The starting design was a 91-residue minibinder that lay against a bacterial NAD(P)-binding domain-containing protein, pairing a short strand with one of the target's strands and setting two helices against the neighbouring surface.

Target sequence: MNNAPNKRVLIVGVGGLGTHMVHEALERGAQVSVLVRNPAKLEASIDVETLGRLHKIFVGDATDPAALDGAMQDIDVVLSGNGAHKKMASEMAQAVHRNHVDKLCWPAGGTNLMSEDALTPAYLAHAGAGFNAEAIYKAHQACIDAIRETGINYVILCPGRMTSAGYRSPDVRSSVRINRPVGMSLSYEDAAWVMLEAAFTDGWDRELVGASTPR

Starting design: SNATYDLADRSDLASLVQQIGSAHGLDVDRDLADRFVDAAFDQDYETAERVAGEIRADEARKHNGDPDAMSFVERLVKLVYIRAERVAAEQ

Co-folded model of the target and the binder:
């Protein structure tokens, strides 16, 4: 277990990814606070034992500057459980800047990784494949661009399809690639590990980080 | 309006218990929630369990003993005890 006592983490949104990030952060010994819209949904997402281990629960809208400023007092790193929302990315990044938070960790998509030859985005290999890879790419890129425009420190996770696996892979680190294509899926457990590793170390700062779960 | 629940703050924890309870159809009396949290945080577990019993009885009357409601009351009681134990460990 990485030993980082007293690192103060804010997790914004506690859905599929956010729930697993709460567990991973608590396992690493972080002080964990959350920002959610509805605390009743938080209880549905995590059990009462985990809920009782949180430091603070902020209730508010992640696009509201006042709610973000209130939640980011005394926070070292912010992690988002949600992606593909340009206004939220912009407002969160601006709040990270205003409150002197060390880093924002944000989930995008595998569509935004570069191809193996680094000449084109990876999503172009999926053009015409029965889903709108270009629209997905553009939605994520708008968030990435908004974050970059603020000048803050950040890490962008670029997962494929995320699902719950019930366990974390023994060595998810070996799947990590910096801005290059990875496998098509990443479990929530593995994604949470990558997100918290990005939050706790400096090796991936300002990078697009690909990772994938072994079949 | 925006709310904040500091889980080490007795009043905030009592408010959180009421908020979560209300979203699940419970009507936890504020005075009982306050007394339960206070006793638990003071490590007065005899008093805490007696007040938890009053909460259980009050909700049982309000919900005609509905097993789903009573099961949820037990989860809220557990939340308070878990948080009280962490407060004690931090001292």
């Amino acid at each position: 277990m990485n030993n980082a006592p007293n690192k103060r983490v804010l997790i914004v949104g506690v859905g599929g990814l956010g729930t697993h990030m709460v567990h991973e952060a608590l396992e690493r010994g972080a002080q964990v606070s959350v920002l959610v819209r509805n605390p009743a949904k938080l209880e549905a997402s995590i059990d009462v034992e985990t809920l009782g281990r949180l430091h603070k629960i902020f209730v508010g809208d992640a696009t509201d500057p006042a709610a973000l400023d209130g939640a980011m007092q005394d926070i070292d790193v912010v992690l988002s459980g949600n992606g593909a929302h340009k206004k939220m990315a912009s407002e969160m990044a601006q709040a990270v800047h205003r409150n002197h938070v060390d880093k924002l960790c944000w989930p995008a998509g595998g569509t935004n990784l570069m191809s193996e030859d680094a000449l084109t985005p990876a999503y172009l290999a999926h053009a015409g494949a029965g889903f709108n890879a270009e629209a997905i790419y553009k939605a994520h890129q708008a968030c990435i661009d908004a974050i970059r425009e603020t000048g803050i420190n950040y890490v962008i996770l670029c997962p494929g399809r995320m699902t719950s696996a019930g366990y974390r892979s023994p060595d998810v680190r070996s799947s990590v690639r910096i801005n290059r294509p990875v496998g098509m899926s990443l479990s929530y457990e593995d994604a949470a590990w990558v997100m918290l590793e990005a939050a706790f170390t400096d090796g991936w700062d300002r990078e697009l980080v690909g990772a994938s779960t072994p079949r | 309006s925006n709310a904040t629940y500091d889980l080490a703050d007795r009043s905030d924890l009592a408010s959180l218990v009421q908020q979560i309870g209300s979203a699940h159809g419970l009507d936890v009396d504020r005075d009982l929630a306050d007394r339960f949290v206070d006793a638990a945080f003071d490590q007065d577990y005899e008093t805490a369990e007696r007040v938890a019993g009053e909460i259980r009885a009050d909700e049982a009357r309000k919900h005609n003993g509905d097993p789903d409601a009573m099961s949820f009351v037990e989860r809220l009681v557990k939340l308070v005890y878990i948080r009280a134990e962490r407060v004690a460990a931090e001292q």

All structures and binding outcomes described here were computational predictions, and none was measured.

Along the binder's strand, Ala3, Tyr5 and the adjoining loop residue Leu7 made backbone hydrogen bonds to target Val59, Ile57 and His55, respectively. Binder His24, in helix 1, and Arg75, in helix 4, converged on target Glu43. Further along helix 4, Lys78, Leu79, Ile82, Arg83 and Arg86 covered the target's stretch from Val48 to Leu54. Each variant was made from the best design up to that point, called the parent sequence.

The first variant carried L79E, and the predicted consequence for complex formation was a large loss. Binder Leu79 had rested against target Leu51. With glutamate there, the binder took a different pose, in which the new residue met target Gly130 and Phe131 and hydrogen-bonded to the latter's backbone. The original hydrophobic site probably could not accommodate a charge, which is costly to remove from water.

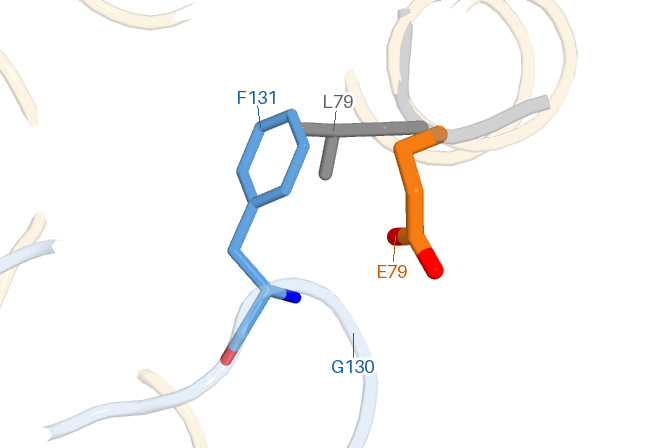
L79E near target Gly130 and Phe131 (blue), with the old binder laid onto the new pose, the old side chain gray and the new one orange. Each close-up shows one of several predicted models, with close polar atoms joined by dashes; the description keeps to bonds found in a majority of the models.

Given A3N, predicted binding stayed about level. Binder Asn3 kept the strand's hydrogen bond to target Val59, though it lost alanine's packing there. Because that bond joins two backbones, it can survive a change of side chain. The swap was not kept.

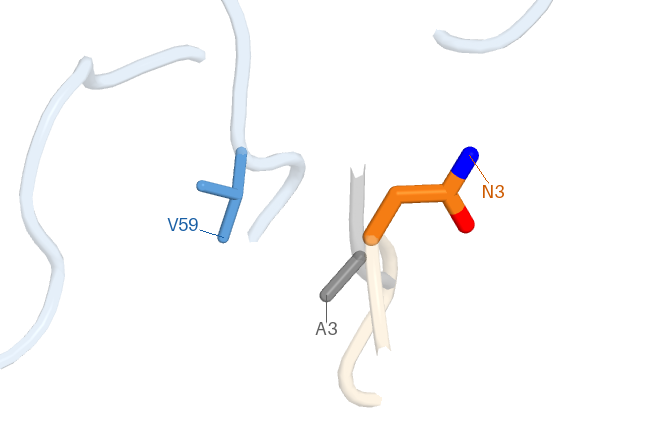
A3N beside target Val59.

Once A23G/L26V was made, the modelled interaction was strengthened, and this variant became the parent sequence. Binder position 23, in helix 1, only grazed target Ala40 before and after, while loop position 26 had no lasting target contact. Elsewhere, binder Asn2, Leu7 and Ile20 gained packing against target Ala67, Gly52 and Pro39, respectively. The smaller residues may have let the binder settle differently, but neither swap could be credited alone.

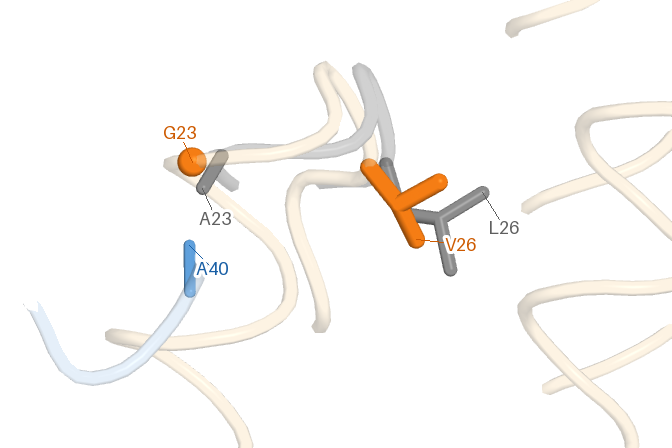
A23G/L26V, shown with target Ala40.

For E59V, the direction of predicted binding was upward, and the swap was carried forward. Binder position 59, in helix 3, did not steadily touch the target as either residue. Binder His24 regained its hydrogen bond to target Glu43, and binder Arg83 settled against target Gly52, while the binder's Tyr5, Leu7 and Gln19 lost some packing. These mixed, indirect changes did not clearly explain the gain.

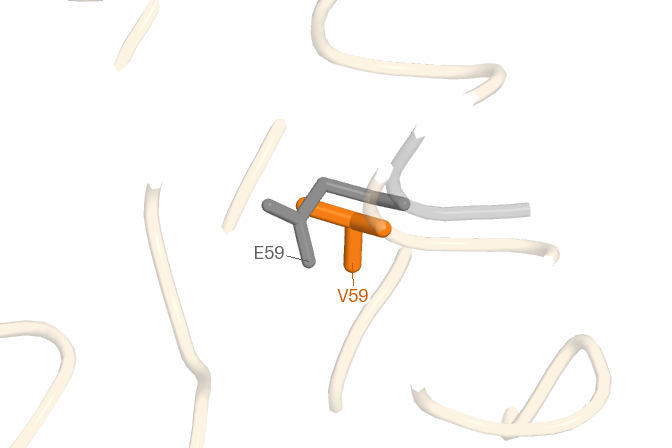
E59V on the binder, with no target residue near enough to draw.

Modelling suggested that, with S22A/I82V, the binder roughly retained its affinity, so the parent sequence stood. Binder position 22, in helix 1, stayed out of the interface. In helix 4, the shorter Val82 still reached target Glu49 and Gly52 but no longer Val48, and binder Arg83 lost its packing against Gly52. This much trimming appeared tolerable.

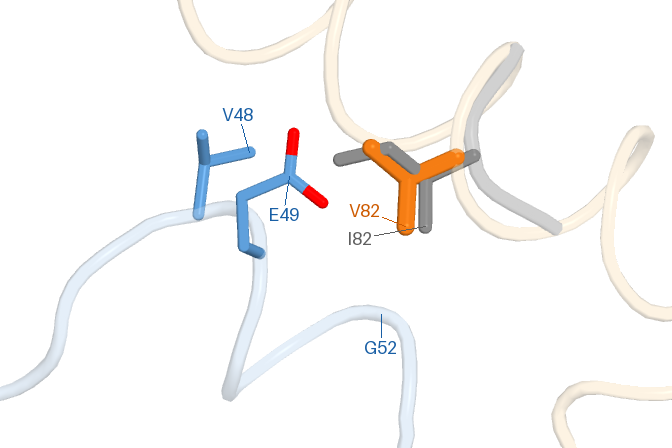
I82V facing target Val48, Glu49 and Gly52.

N2I made little difference to predicted complex formation and was not adopted. In the binder's opening loop, Asn2 had hydrogen-bonded to target Asp64 and touched Ala67. Isoleucine gave up the bond and lay against target Phe58, Ala67, Gly70 and Ala71, so broader nonpolar contact may have offset the polar loss.

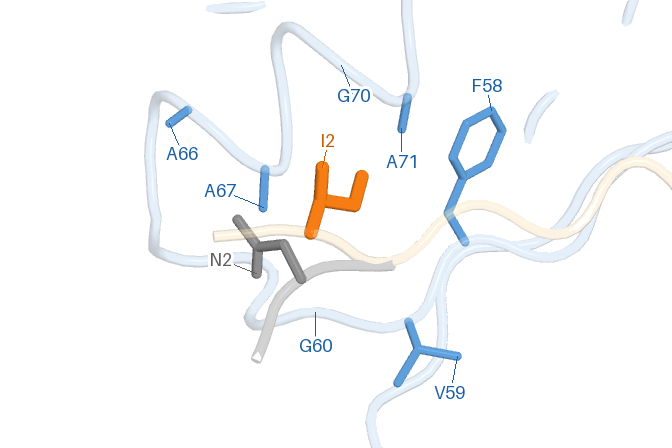
N2I among target residues including Phe58, Ala67, Gly70 and Ala71.

With R75E/R86M, both in helix 4, predicted binding dropped steeply. Binder Arg75 had formed a salt bridge with target Glu43, whereas Glu75 leaned on target Val48. Binder His24 also lost its bond to Glu43. Binder Met86 stayed against target Arg53 and removed a close pairing of positive charges. Placing an acid near Glu43 was the likelier source of harm, although the swaps were not tested apart.

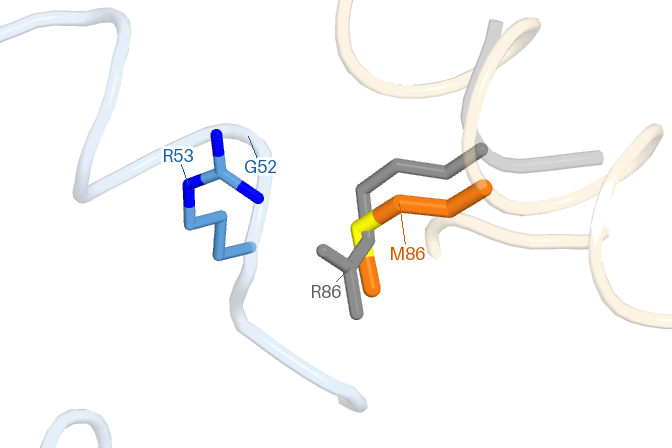
R86M next to target Gly52 and Arg53.

Once I82M/R86E was introduced, the computed interaction was undermined. Binder Ile82 had spanned target Val48, Glu49 and Gly52, but methionine held only Glu49. Binder Glu86 might have been expected to attract target Arg53, yet it merely brushed that residue and Gly52. The pair seemed to give up close packing without earning a salt bridge.

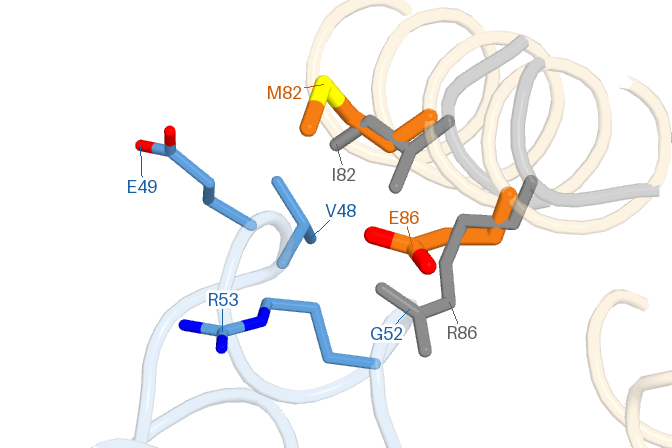
I82M/R86E with target Val48, Glu49, Gly52 and Arg53.

For N2Y/R83H, predicted binding pointed sharply downward. Binder Tyr2 lay across target Ala66, Ala67 and Gly70, without asparagine's bond to Asp64. Binder His83, like arginine, touched target Gly52 and bonded to its backbone. The contacts did not explain so large a fall, especially as N2I had shed the same Asp64 bond at no evident cost.

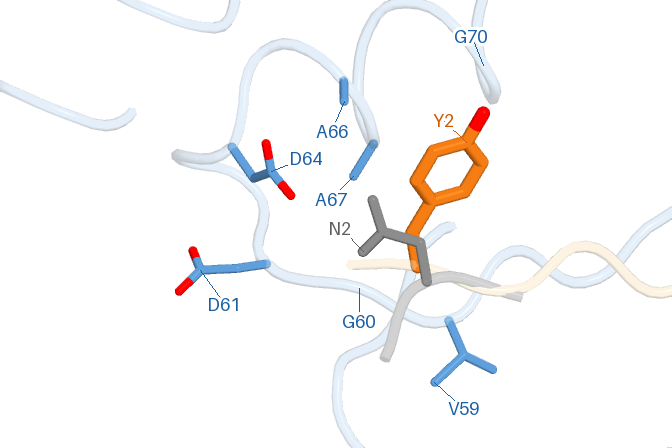
N2Y near target residues including Asp64, Ala66, Ala67 and Gly70.

Modelling indicated that L7V/K78M cost the binder much of its affinity. Binder Val7 kept the backbone bond to target His55 and the contact with Ile57, but fell short of Leu54. Binder Met78 still touched target Val48 but could not replace lysine's salt bridge to Glu49. Lost hydrophobic reach, lost charge pairing or both could have been responsible.

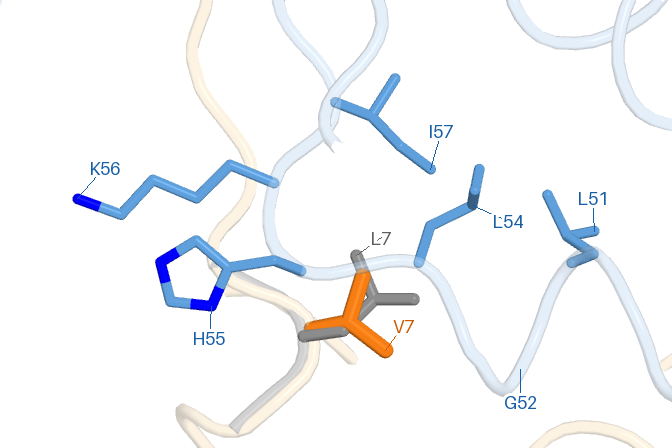
L7V beside target residues including Leu54, His55 and Ile57.

H24M had no clear consequence for predicted complex formation, and the parent sequence was retained. Binder His24 had rested on target Ala40 and hydrogen-bonded to both its backbone and Glu43, whereas methionine scarcely reached either residue. Those bonds may have been worth little, as often happens where water can supply substitutes.

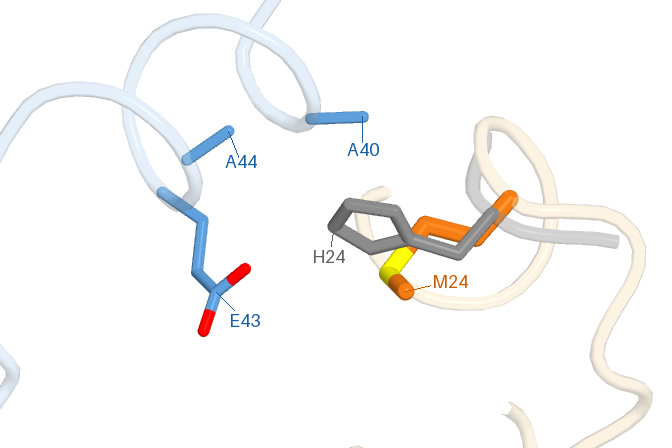
H24M with target Ala40, Glu43 and Ala44.

Given L7I/R75H, computed binding fell a long way. Binder Ile7 touched target Gly52 and Leu54 but lost Ile57 and the backbone bond to His55. Binder His75 offered target Glu43 a hydrogen bond in place of the salt bridge. Isoleucine's branching near the backbone may have disturbed the end of the strand pairing, and a mostly neutral histidine is a poor substitute for arginine's charge. Their contributions could not be separated.

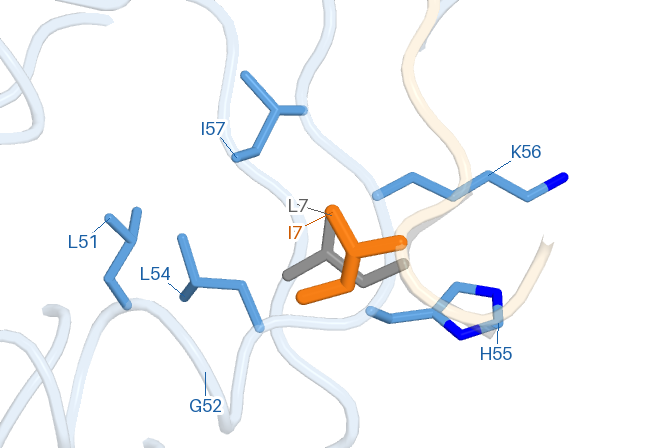
L7I alongside target residues including Gly52, Leu54, His55 and Ile57.

With H63Y/I82V in place, the predicted interaction remained about as strong as in the parent sequence, and neither swap was kept. Binder position 63, in helix 3, made no persistent target contact either way. Binder Val82 again released target Val48 while holding Glu49 and Gly52, further suggesting that a smaller branched residue sufficed there.

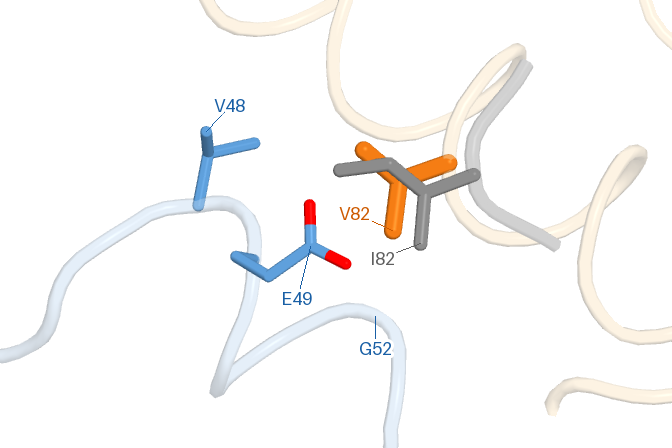
I82V in this variant, with target Val48, Glu49 and Gly52.

F72L/R83V moved predicted binding upward and became the parent sequence. In helix 4, position 72 only skimmed target Glu43 before and after. Binder Val83 stayed against target Gly52 without arginine's hydrogen bond. Meanwhile, binder Tyr5, Leu7 and Gln19 recovered packing with target Ile57, Gly52 and Pro39, respectively, and binder Arg86 no longer held its charge close to target Arg53. A closer fit with less repulsion was a plausible explanation for the pair's effect.

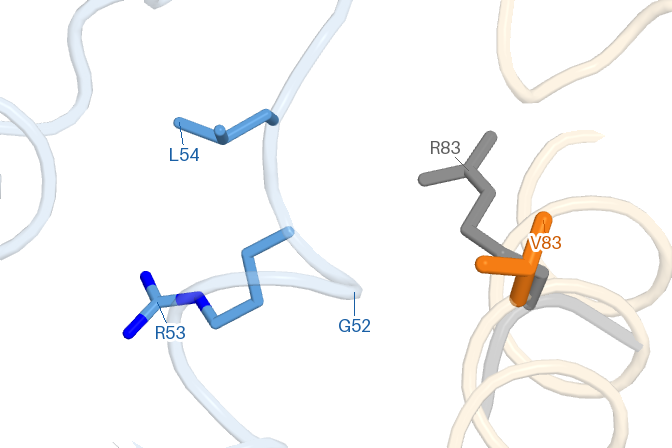
R83V beside target Gly52, Arg53 and Leu54.

Modelling suggested that, upon D6E/L7Y, the binder lost affinity. On its strand, Glu6 lay against target Lys56 as aspartate had. Binder Tyr7 kept leucine's contacts and added both packing with target Leu51 and a hydrogen bond to its backbone. However, binder Gln19 parted from target Pro39, and binder Leu79 from target Val48. The bulky ring may have gained local contact at the expense of the overall fit, though it was not tested alone.

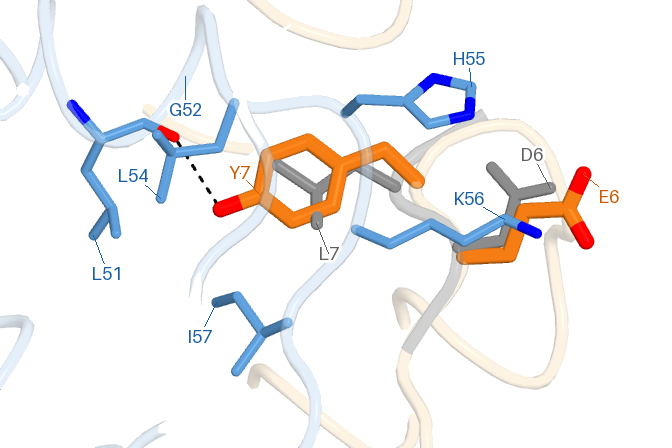
D6E/L7Y with target residues including Leu51, Leu54, Lys56 and Ile57.

H24V left predicted complex formation essentially unchanged and was not carried forward. Binder Val24 made only glancing contact with target Ala40 and lost histidine's hydrogen bonds to that residue and Glu43. As with methionine, those bonds appeared dispensable.

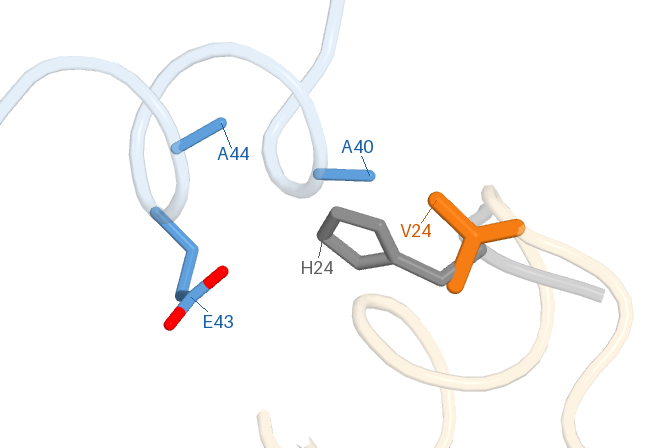
H24V near target Ala40, Glu43 and Ala44.

The best design overall combined A23G/L26V/E59V/F72L/R83V. It had a confidently modelled interface and was predicted to bind far better than the starting design.

Final design: SNATYDLADRSDLASLVQQIGSGHGVDVDRDLADRFVDAAFDQDYETAERVAGEIRADVARKHNGDPDAMSLVERLVKLVYIVAERVAAEQ

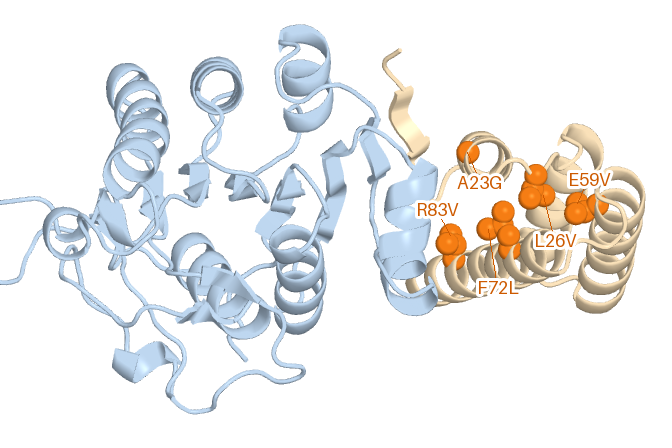
The whole final complex, with the target pale blue, the binder pale orange and the side chains that differ from the start as orange spheres.

For this target, the predictions favored a binder that paired its backbone at positions 3, 5 and 7 with target Val59, Ile57 and His55, and covered the adjacent helix with aliphatic side chains. That meant leucine at binder position 79 against target Leu51, isoleucine or valine at binder position 82, and leucine at position 7. Positive charges flanked this patch, with binder Arg75 meeting target Glu43 and binder Lys78 meeting target Glu49. In the best design, binder Val83 sat on target Gly52, while binder Arg86 hydrogen-bonded to the backbone of target Gly52 and Leu54.

The clearest thing to avoid was an acid at binder position 79. Variants that replaced the binder's Leu7, Arg75, Lys78 or Arg86 also fared worse, as did N2Y/R83H, although all that evidence came from paired swaps. The binder tolerated isoleucine at position 2, asparagine at 3, and methionine or valine at 24. Every predicted gain came from a variant that left the central side chains in place and put compact residues beside or away from them.